# Side-chain swaps in a minibinder against a Kyrpidia group II intron maturase

The target was a group II intron reverse transcriptase/maturase from Kyrpidia, or possibly one domain of it.

Target sequence: MDRPWKLKFLGFSMYKRKAGEIRIRLARQSIERVKAKTRTLTARNTPIAMEERIRRLNTYLGGWIGYFALAETPSTFEEIEGWIRRRLRMCLWKQWKRVRTRYRELRALGLPEWVVHQFANARKGPWRMAHGPMNRALGNAYWQAQGLMSLTERYRRLRQSW

Starting 88-residue minibinder: QEEKAKKVLKTLKKIKKRLKRLLKRLAASGSSSSTKSAISEYQLQLYIAKLLIRRAKKALKRKDFGPLFMIDKIIFMAKELEKVLRKV

The site on the target ran from a loop carrying Leu7, Phe9 and Leu10, across strands carrying Met14, Ile22 and Ile24, to a helix carrying Tyr67 and Leu70. Glu72 and the C-terminal stretch ending at Trp162 also belonged to this largely hydrophobic surface, which the binder met with its second and third helices.

All structures here, and all gains, losses and ties, were computed rather than measured. Each mutant was made from and compared with the template, meaning the best design up to that point. Swaps always refer to binder residues.

## Tyr47Trp

The Tyr47Trp mutant was predicted to be a far worse binder than the template. Tyr47, on helix 2, had rested against target Ile22, Arg23 and Ile24 and hydrogen-bonded to Glu72. The mutant could not be placed reliably on the target. Tryptophan is bulkier and lacks the hydroxyl, so it may have been unable to fit the strand and reach the acid together.

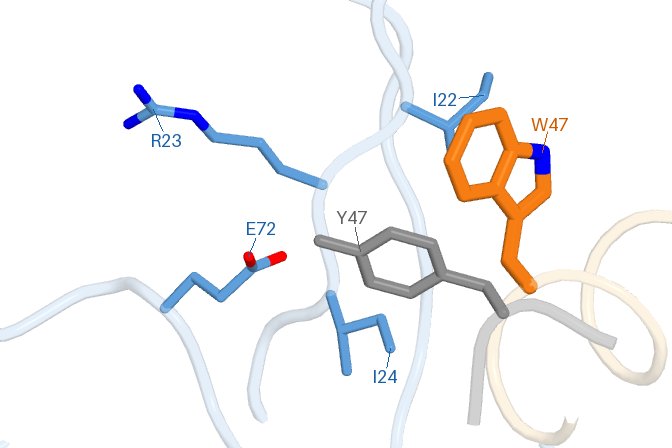
Tyr47Trp, with the old side chain gray, the new one orange, and target Ile22, Arg23, Ile24 and Glu72 blue. Here and below, any dashes link polar atoms that lie close in one sampled model; some don't hold up in repeat predictions, and the text doesn't count them.

## Leu44Val and Leu68Ala

In the computational screen, Leu44Val with Leu68Ala was predicted to weaken binding sharply. Leu44 had nestled among target Leu7, Lys8, Phe9 and Met14, while Leu68, on helix 3, met target Arg157 and Leu158. No dependable complex emerged. Both swaps removed hydrophobic bulk, and either could have been responsible.

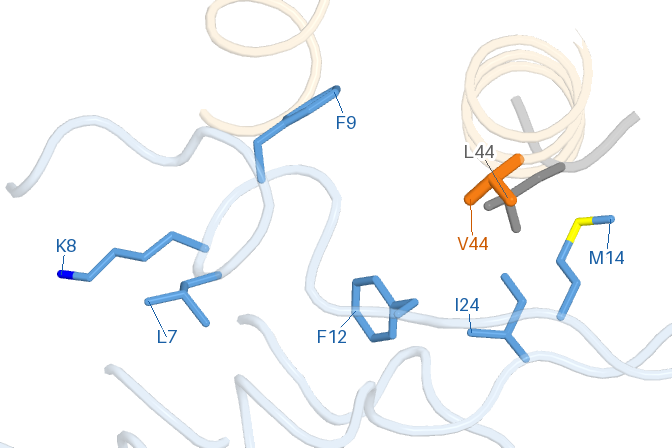
Leu44Val among target Leu7, Lys8, Phe9 and Met14.

## Leu44Asn and Leu68Met

Leu44Asn with Leu68Met probably impaired binding severely, going by the prediction. The binder's position was again uncertain. Methionine is a fairly mild substitute for leucine, whereas an amide is costly to bury among nonpolar target residues. That made position 44 the likelier culprit, though the pair did not isolate it.

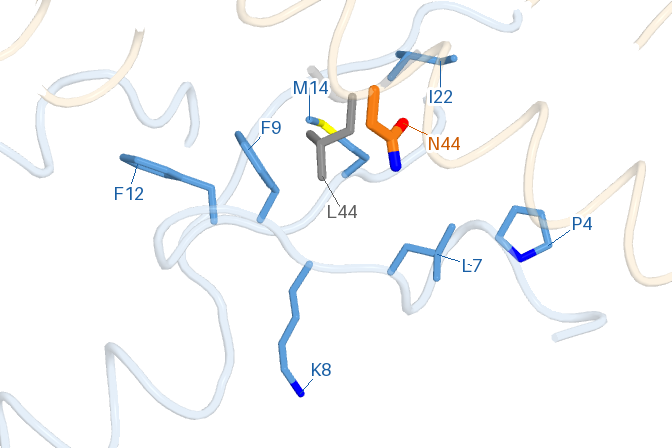
Leu44Asn with target Leu7, Phe9, Phe12 and Met14.

## Gln45Phe and Tyr47Asp

Against this target, the mutant carrying Gln45Phe and Tyr47Asp was modelled as a much poorer binder than the template. Gln45 had touched target Phe9, and no trustworthy arrangement showed what a phenyl ring did there. Aspartate at 47 would have given up the ring's packing and brought a negative charge near target Glu72, a plausible but unseparated cause.

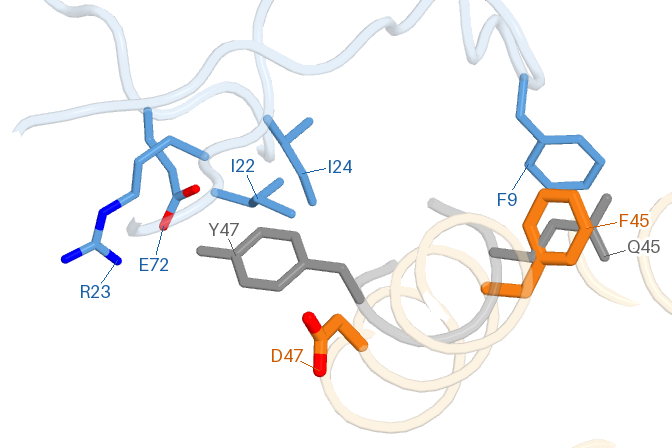
Tyr47Asp and Gln45Phe with target Phe9, Ile22, Arg23, Ile24 and Glu72.

## Leu44Gly and Arg54Thr

The screen predicted that Leu44Gly with Arg54Thr would weaken binding greatly. Gly44 only grazed target Leu7, Met14 and Ile22, and binder Gln45 and Leu51 lost their respective contacts with target Phe9 and Ile24. Position 54 had no consistent partner before or after. The missing leucine seemed the likelier cause, although both new residues also suit a helix less well.

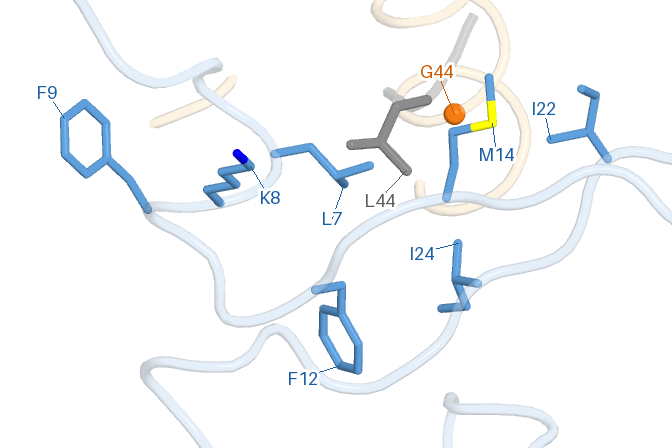
Leu44Gly facing target Leu7, Phe9, Met14 and Ile22.

## Glu80Val

Glu80Val probably impaired binding, as computed. Glu80, on helix 3, had leaned on target Leu10, whereas valine met target Phe9. Meanwhile binder Val84 lost Phe9, and binder Leu44 lost target Leu7. The short, branched side chain apparently rearranged the packing along this loop, so extra hydrophobicity bought nothing.

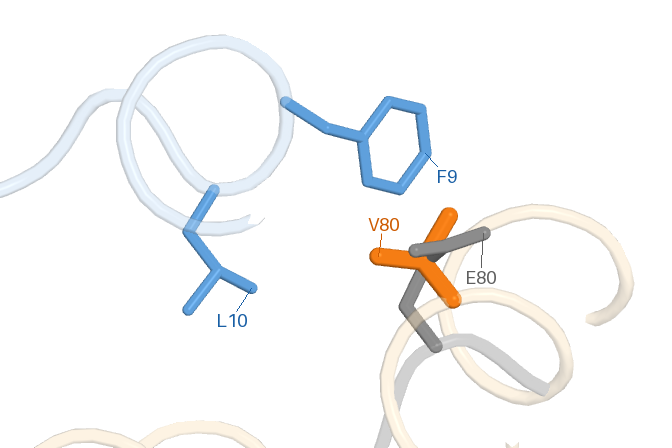
Glu80Val beside target Phe9 and Leu10.

## Ser40Glu and Leu44Pro

With Ser40Glu and Leu44Pro, the design was expected to bind far worse than the template. Proline kept only target Met14 from leucine's partners, and Glu40 merely brushed that methionine. Contacts with target Arg23, Ile24 and Ser161 were lost elsewhere. Proline lacks the backbone NH that a helix needs, so distortion of helix 2 could explain such scattered losses, though Glu40 may have contributed.

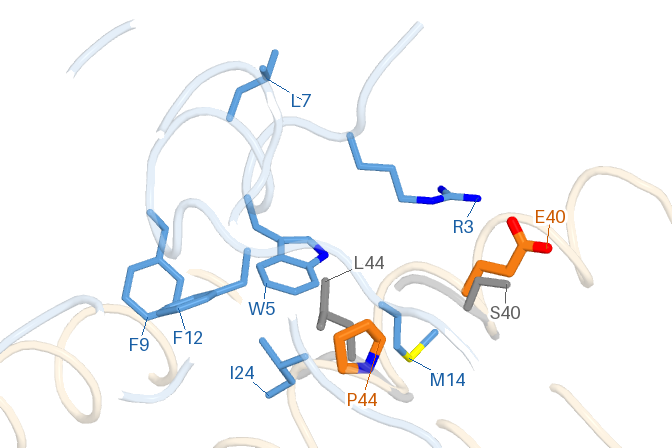
Leu44Pro and Ser40Glu with target Arg3, Trp5, Leu7, Phe9 and Met14.

## Ser40Leu and Lys73Asn

In the computational screen, Ser40Leu with Lys73Asn was predicted to strengthen binding. Ser40 had hardly reached target Leu7 and Met14, but leucine settled against Met14. On helix 3, Lys73 had skimmed target Gly63, Gly66 and Tyr67, and asparagine sat against the Tyr67 ring. Each swap firmed up a marginal contact, so neither could take sole credit. This mutant became the template.

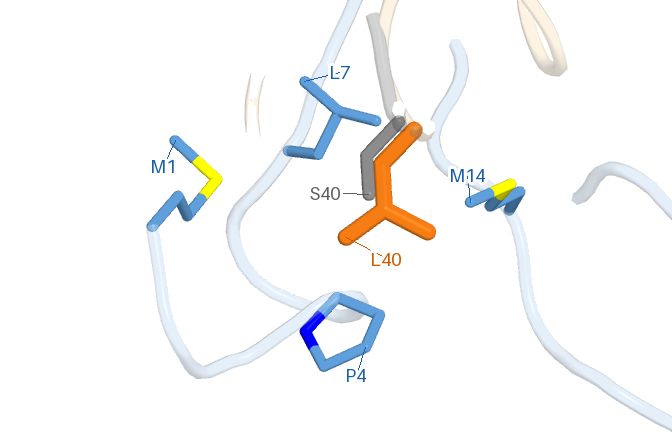
Ser40Leu near target Met1, Pro4, Leu7 and Met14.

## Arg54Trp and Asn73Ile

Arg54Trp with Asn73Ile probably hurt binding, according to the modelling. Position 54 still only grazed target Trp162, and position 73 still met target Tyr67. Elsewhere, contacts with target Gly66, Leu70 and Ser161 dropped out while one with Leu158 appeared. Binder Arg55 gained a hydrogen bond to the Trp162 backbone but came near the like charge of target Arg159. The interface seemed to have shifted unfavorably, with neither swap clearly to blame.

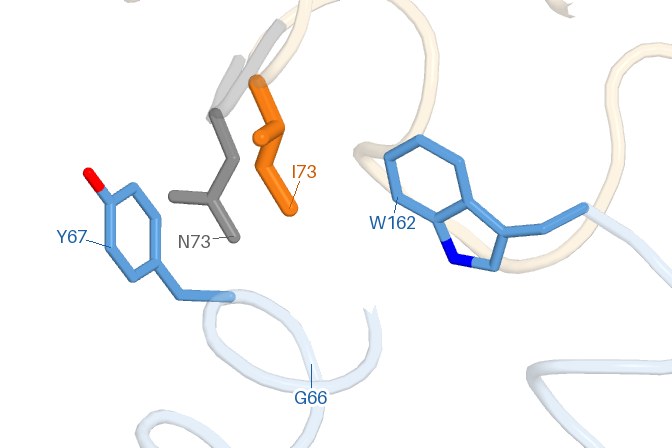
Asn73Ile with target Gly66, Tyr67 and Trp162.

## Glu41Ser and Leu52Asn

The mutant combining Glu41Ser and Leu52Asn was a far worse predicted binder than the template. These helix 2 residues had lain against target Leu7 and Leu70, respectively, and the new complex was too uncertain to read. Serine shortened one side chain and asparagine made the other polar, so either may have uncovered a target leucine.

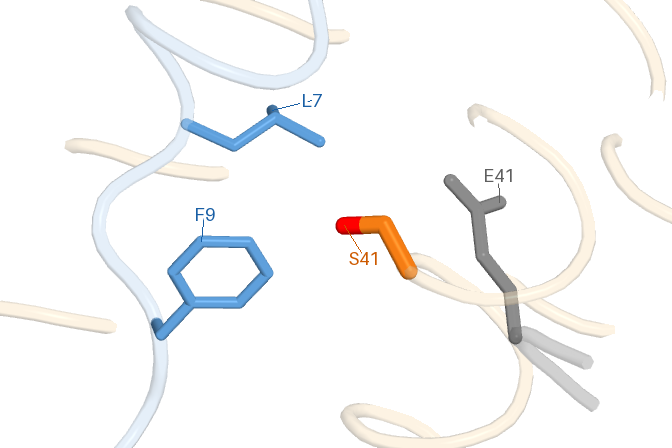
Glu41Ser next to target Leu7 and Phe9.

## Arg62Pro and Met77Glu

Arg62Pro with Met77Glu was predicted to weaken binding drastically. Arg62 had made only glancing contact with target Gln160 and Ser161, while Met77 sat against target Leu10 and Tyr67. No reliable binding mode was found. A proline in helix 2 and a carboxylate on a hydrophobic patch were both credible causes.

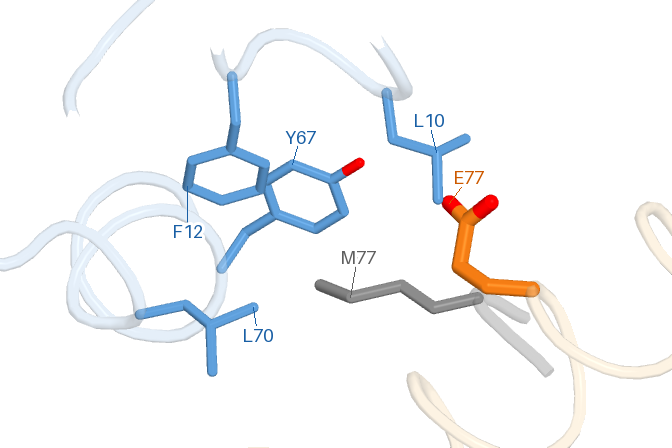
Met77Glu, with the mutant laid onto the earlier design's pose, near target Leu10, Phe12, Tyr67 and Leu70.

## Leu51Ile

Leu51Ile probably did heavy damage to binding, by the computed estimate. Leu51 had bridged target Ile24 and Leu70, and the mutant had no well-defined placement. Isoleucine matches leucine in size and greasiness but branches closer to the backbone, which suggested that this spot between strand and helix was selective for shape.

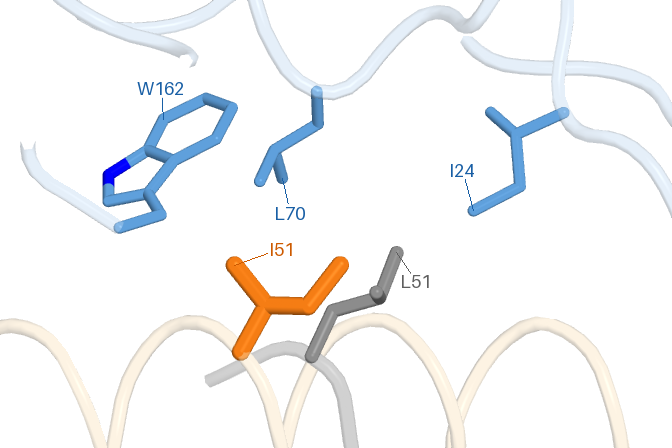
Leu51Ile with target Ile24, Leu70 and Trp162.

## Lys58Arg

The Lys58Arg mutant was predicted to be about as good a binder as the template. Both side chains lay against target Trp162 and hydrogen-bonded to its backbone, so one long, basic residue apparently stood in for the other. The template kept lysine.

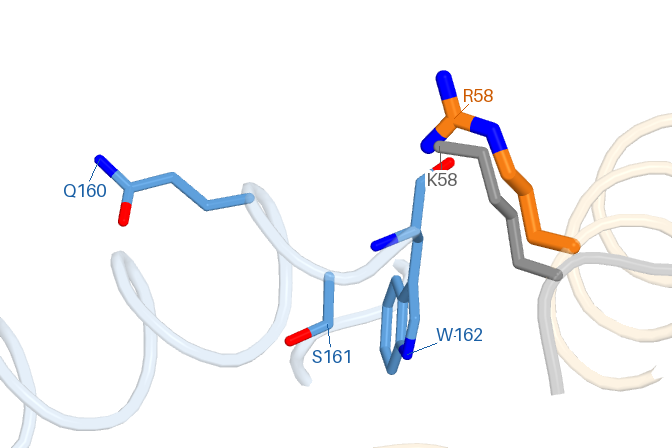
Lys58Arg beside target Gln160, Ser161 and Trp162.

## Leu68Phe

In the screen, Leu68Phe was predicted to weaken binding. Leu68 had touched target Leu158, but phenylalanine found no lasting partner. Its binder neighbors Phe69 and Met70 also let go of target Ser161 and Gly66, respectively. The rigid ring may have fitted poorly and displaced this part of helix 3.

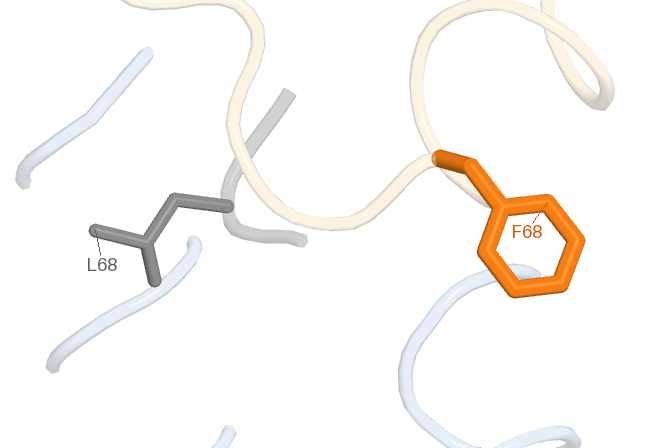
Leu68Phe, with the old binder laid onto the new pose and no target residue close enough to be drawn.

## Leu81Val

Leu81Val probably impaired binding badly, judging from the prediction. Leu81, late in helix 3, had pressed against target Phe9, and the mutant could not be positioned with any certainty. Valine may have been too short to support that packing, and its beta branch is less comfortable in a helix.

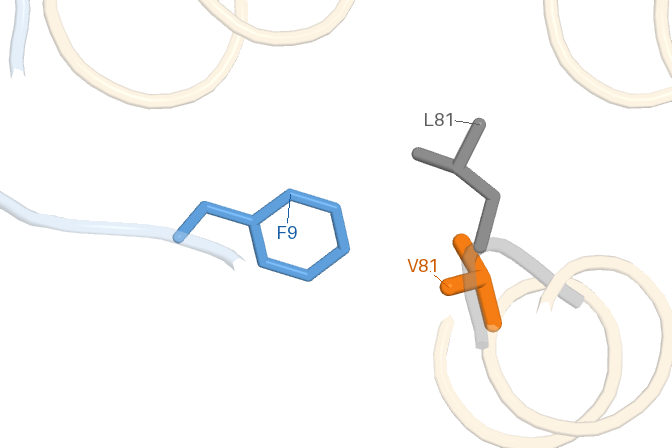
Leu81Val near target Phe9, with the mutant laid onto the earlier design's pose.

## Leu81Thr

Against the target, Leu81Thr gave a far worse modelled binder than the template. Threonine still contacted target Phe9, but the binder sat differently. Since threonine and valine share a short, beta-branched shape, geometry explained the two results better than polarity alone.

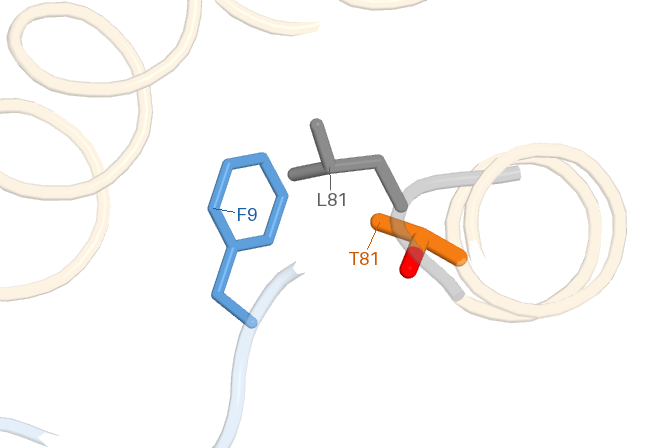
Leu81Thr near target Phe9, with the old binder laid onto the new pose.

## Tyr47Arg

In the computational screen, Tyr47Arg was predicted to strengthen binding. Arginine kept the packing against target Arg23 and Ile24, reached Ile22, and replaced the hydrogen bond to target Glu72 with a salt bridge. Binder Leu44, Leu51 and Met77 also picked up target Ser13, Glu72 and Phe12, respectively.

These gains apparently outweighed the nearby positive charge of target Arg23. A flexible stem with a cationic tip could serve both the strand and the acid, a combination that neither tryptophan nor aspartate offered. This mutant became the template.

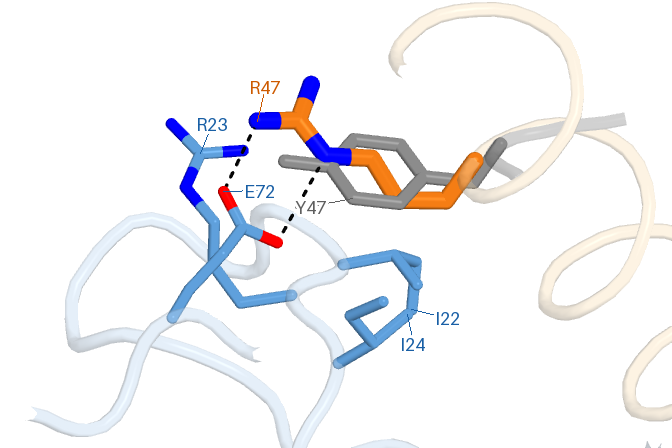
Tyr47Arg with target Ile22, Arg23, Ile24 and Glu72.

## Lys58Arg on the Arg47 template

Lys58Arg probably made little difference to binding, as computed on this template. Here lysine simply rested on target Trp162, and arginine added a hydrogen bond to that residue's backbone. The bond brought no clear benefit, perhaps because water competed for it, and the swap was not kept.

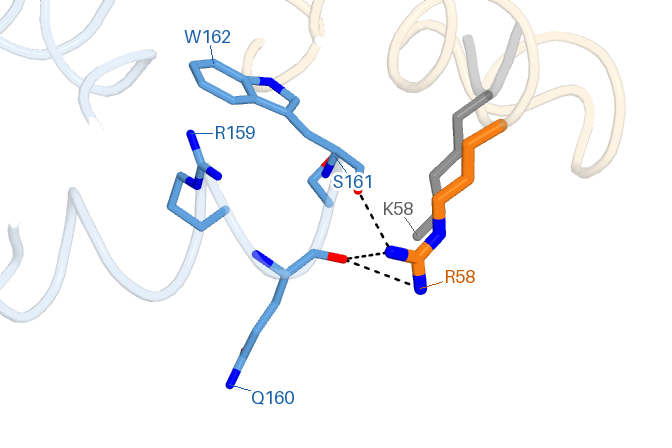
Lys58Arg with target Arg159, Gln160, Ser161 and Trp162.

## The resulting design

The best design carried Ser40Leu, Tyr47Arg and Lys73Asn. It was predicted to bind far better than the starting design, and its interface was modelled with confidence.

Final sequence: QEEKAKKVLKTLKKIKKRLKRLLKRLAASGSSSSTKSAILEYQLQLRIAKLLIRRAKKALKRKDFGPLFMIDNIIFMAKELEKVLRKV

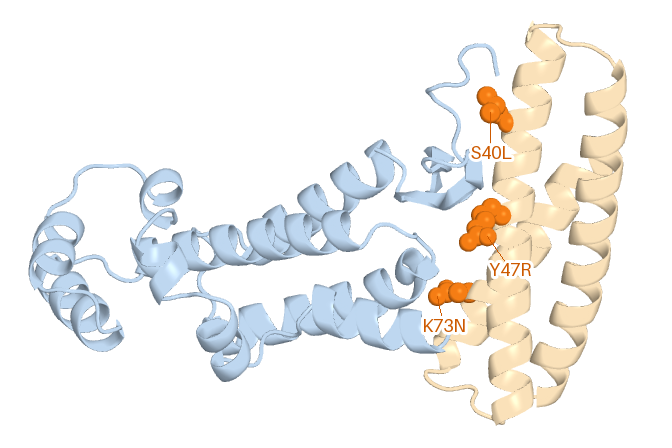
The whole final complex, with the target pale blue, the binder pale orange, and the side chains that differ from the start as orange spheres.

## What this target wants from a binder

The predictions favored a closely fitted hydrophobic face. On binder helix 2, Leu44 covered target Leu7, Phe9 and Met14, and Leu51 spanned target Ile24 and Leu70. On helix 3, Leu81 met target Phe9 and Met77 lay against target Leu10 and Tyr67. Single swaps supported leucine at 51 and 81, while the case for Leu44, Leu52 and Met77 rested on paired swaps.

Around that face, they favored arginine at binder position 47, opposite target Glu72, and the combination of Leu40 and Asn73 against target Met14 and Tyr67. Binder Glu80 and Leu68 did better than valine and phenylalanine, respectively, and position 58 accepted lysine or arginine.

The predictions argued against beta-branched residues at 51 and 81 and against tryptophan at 47. With less certainty about individual causes, they also disfavored an acid at 47, prolines in helix 2, and small or polar replacements in the hydrophobic face.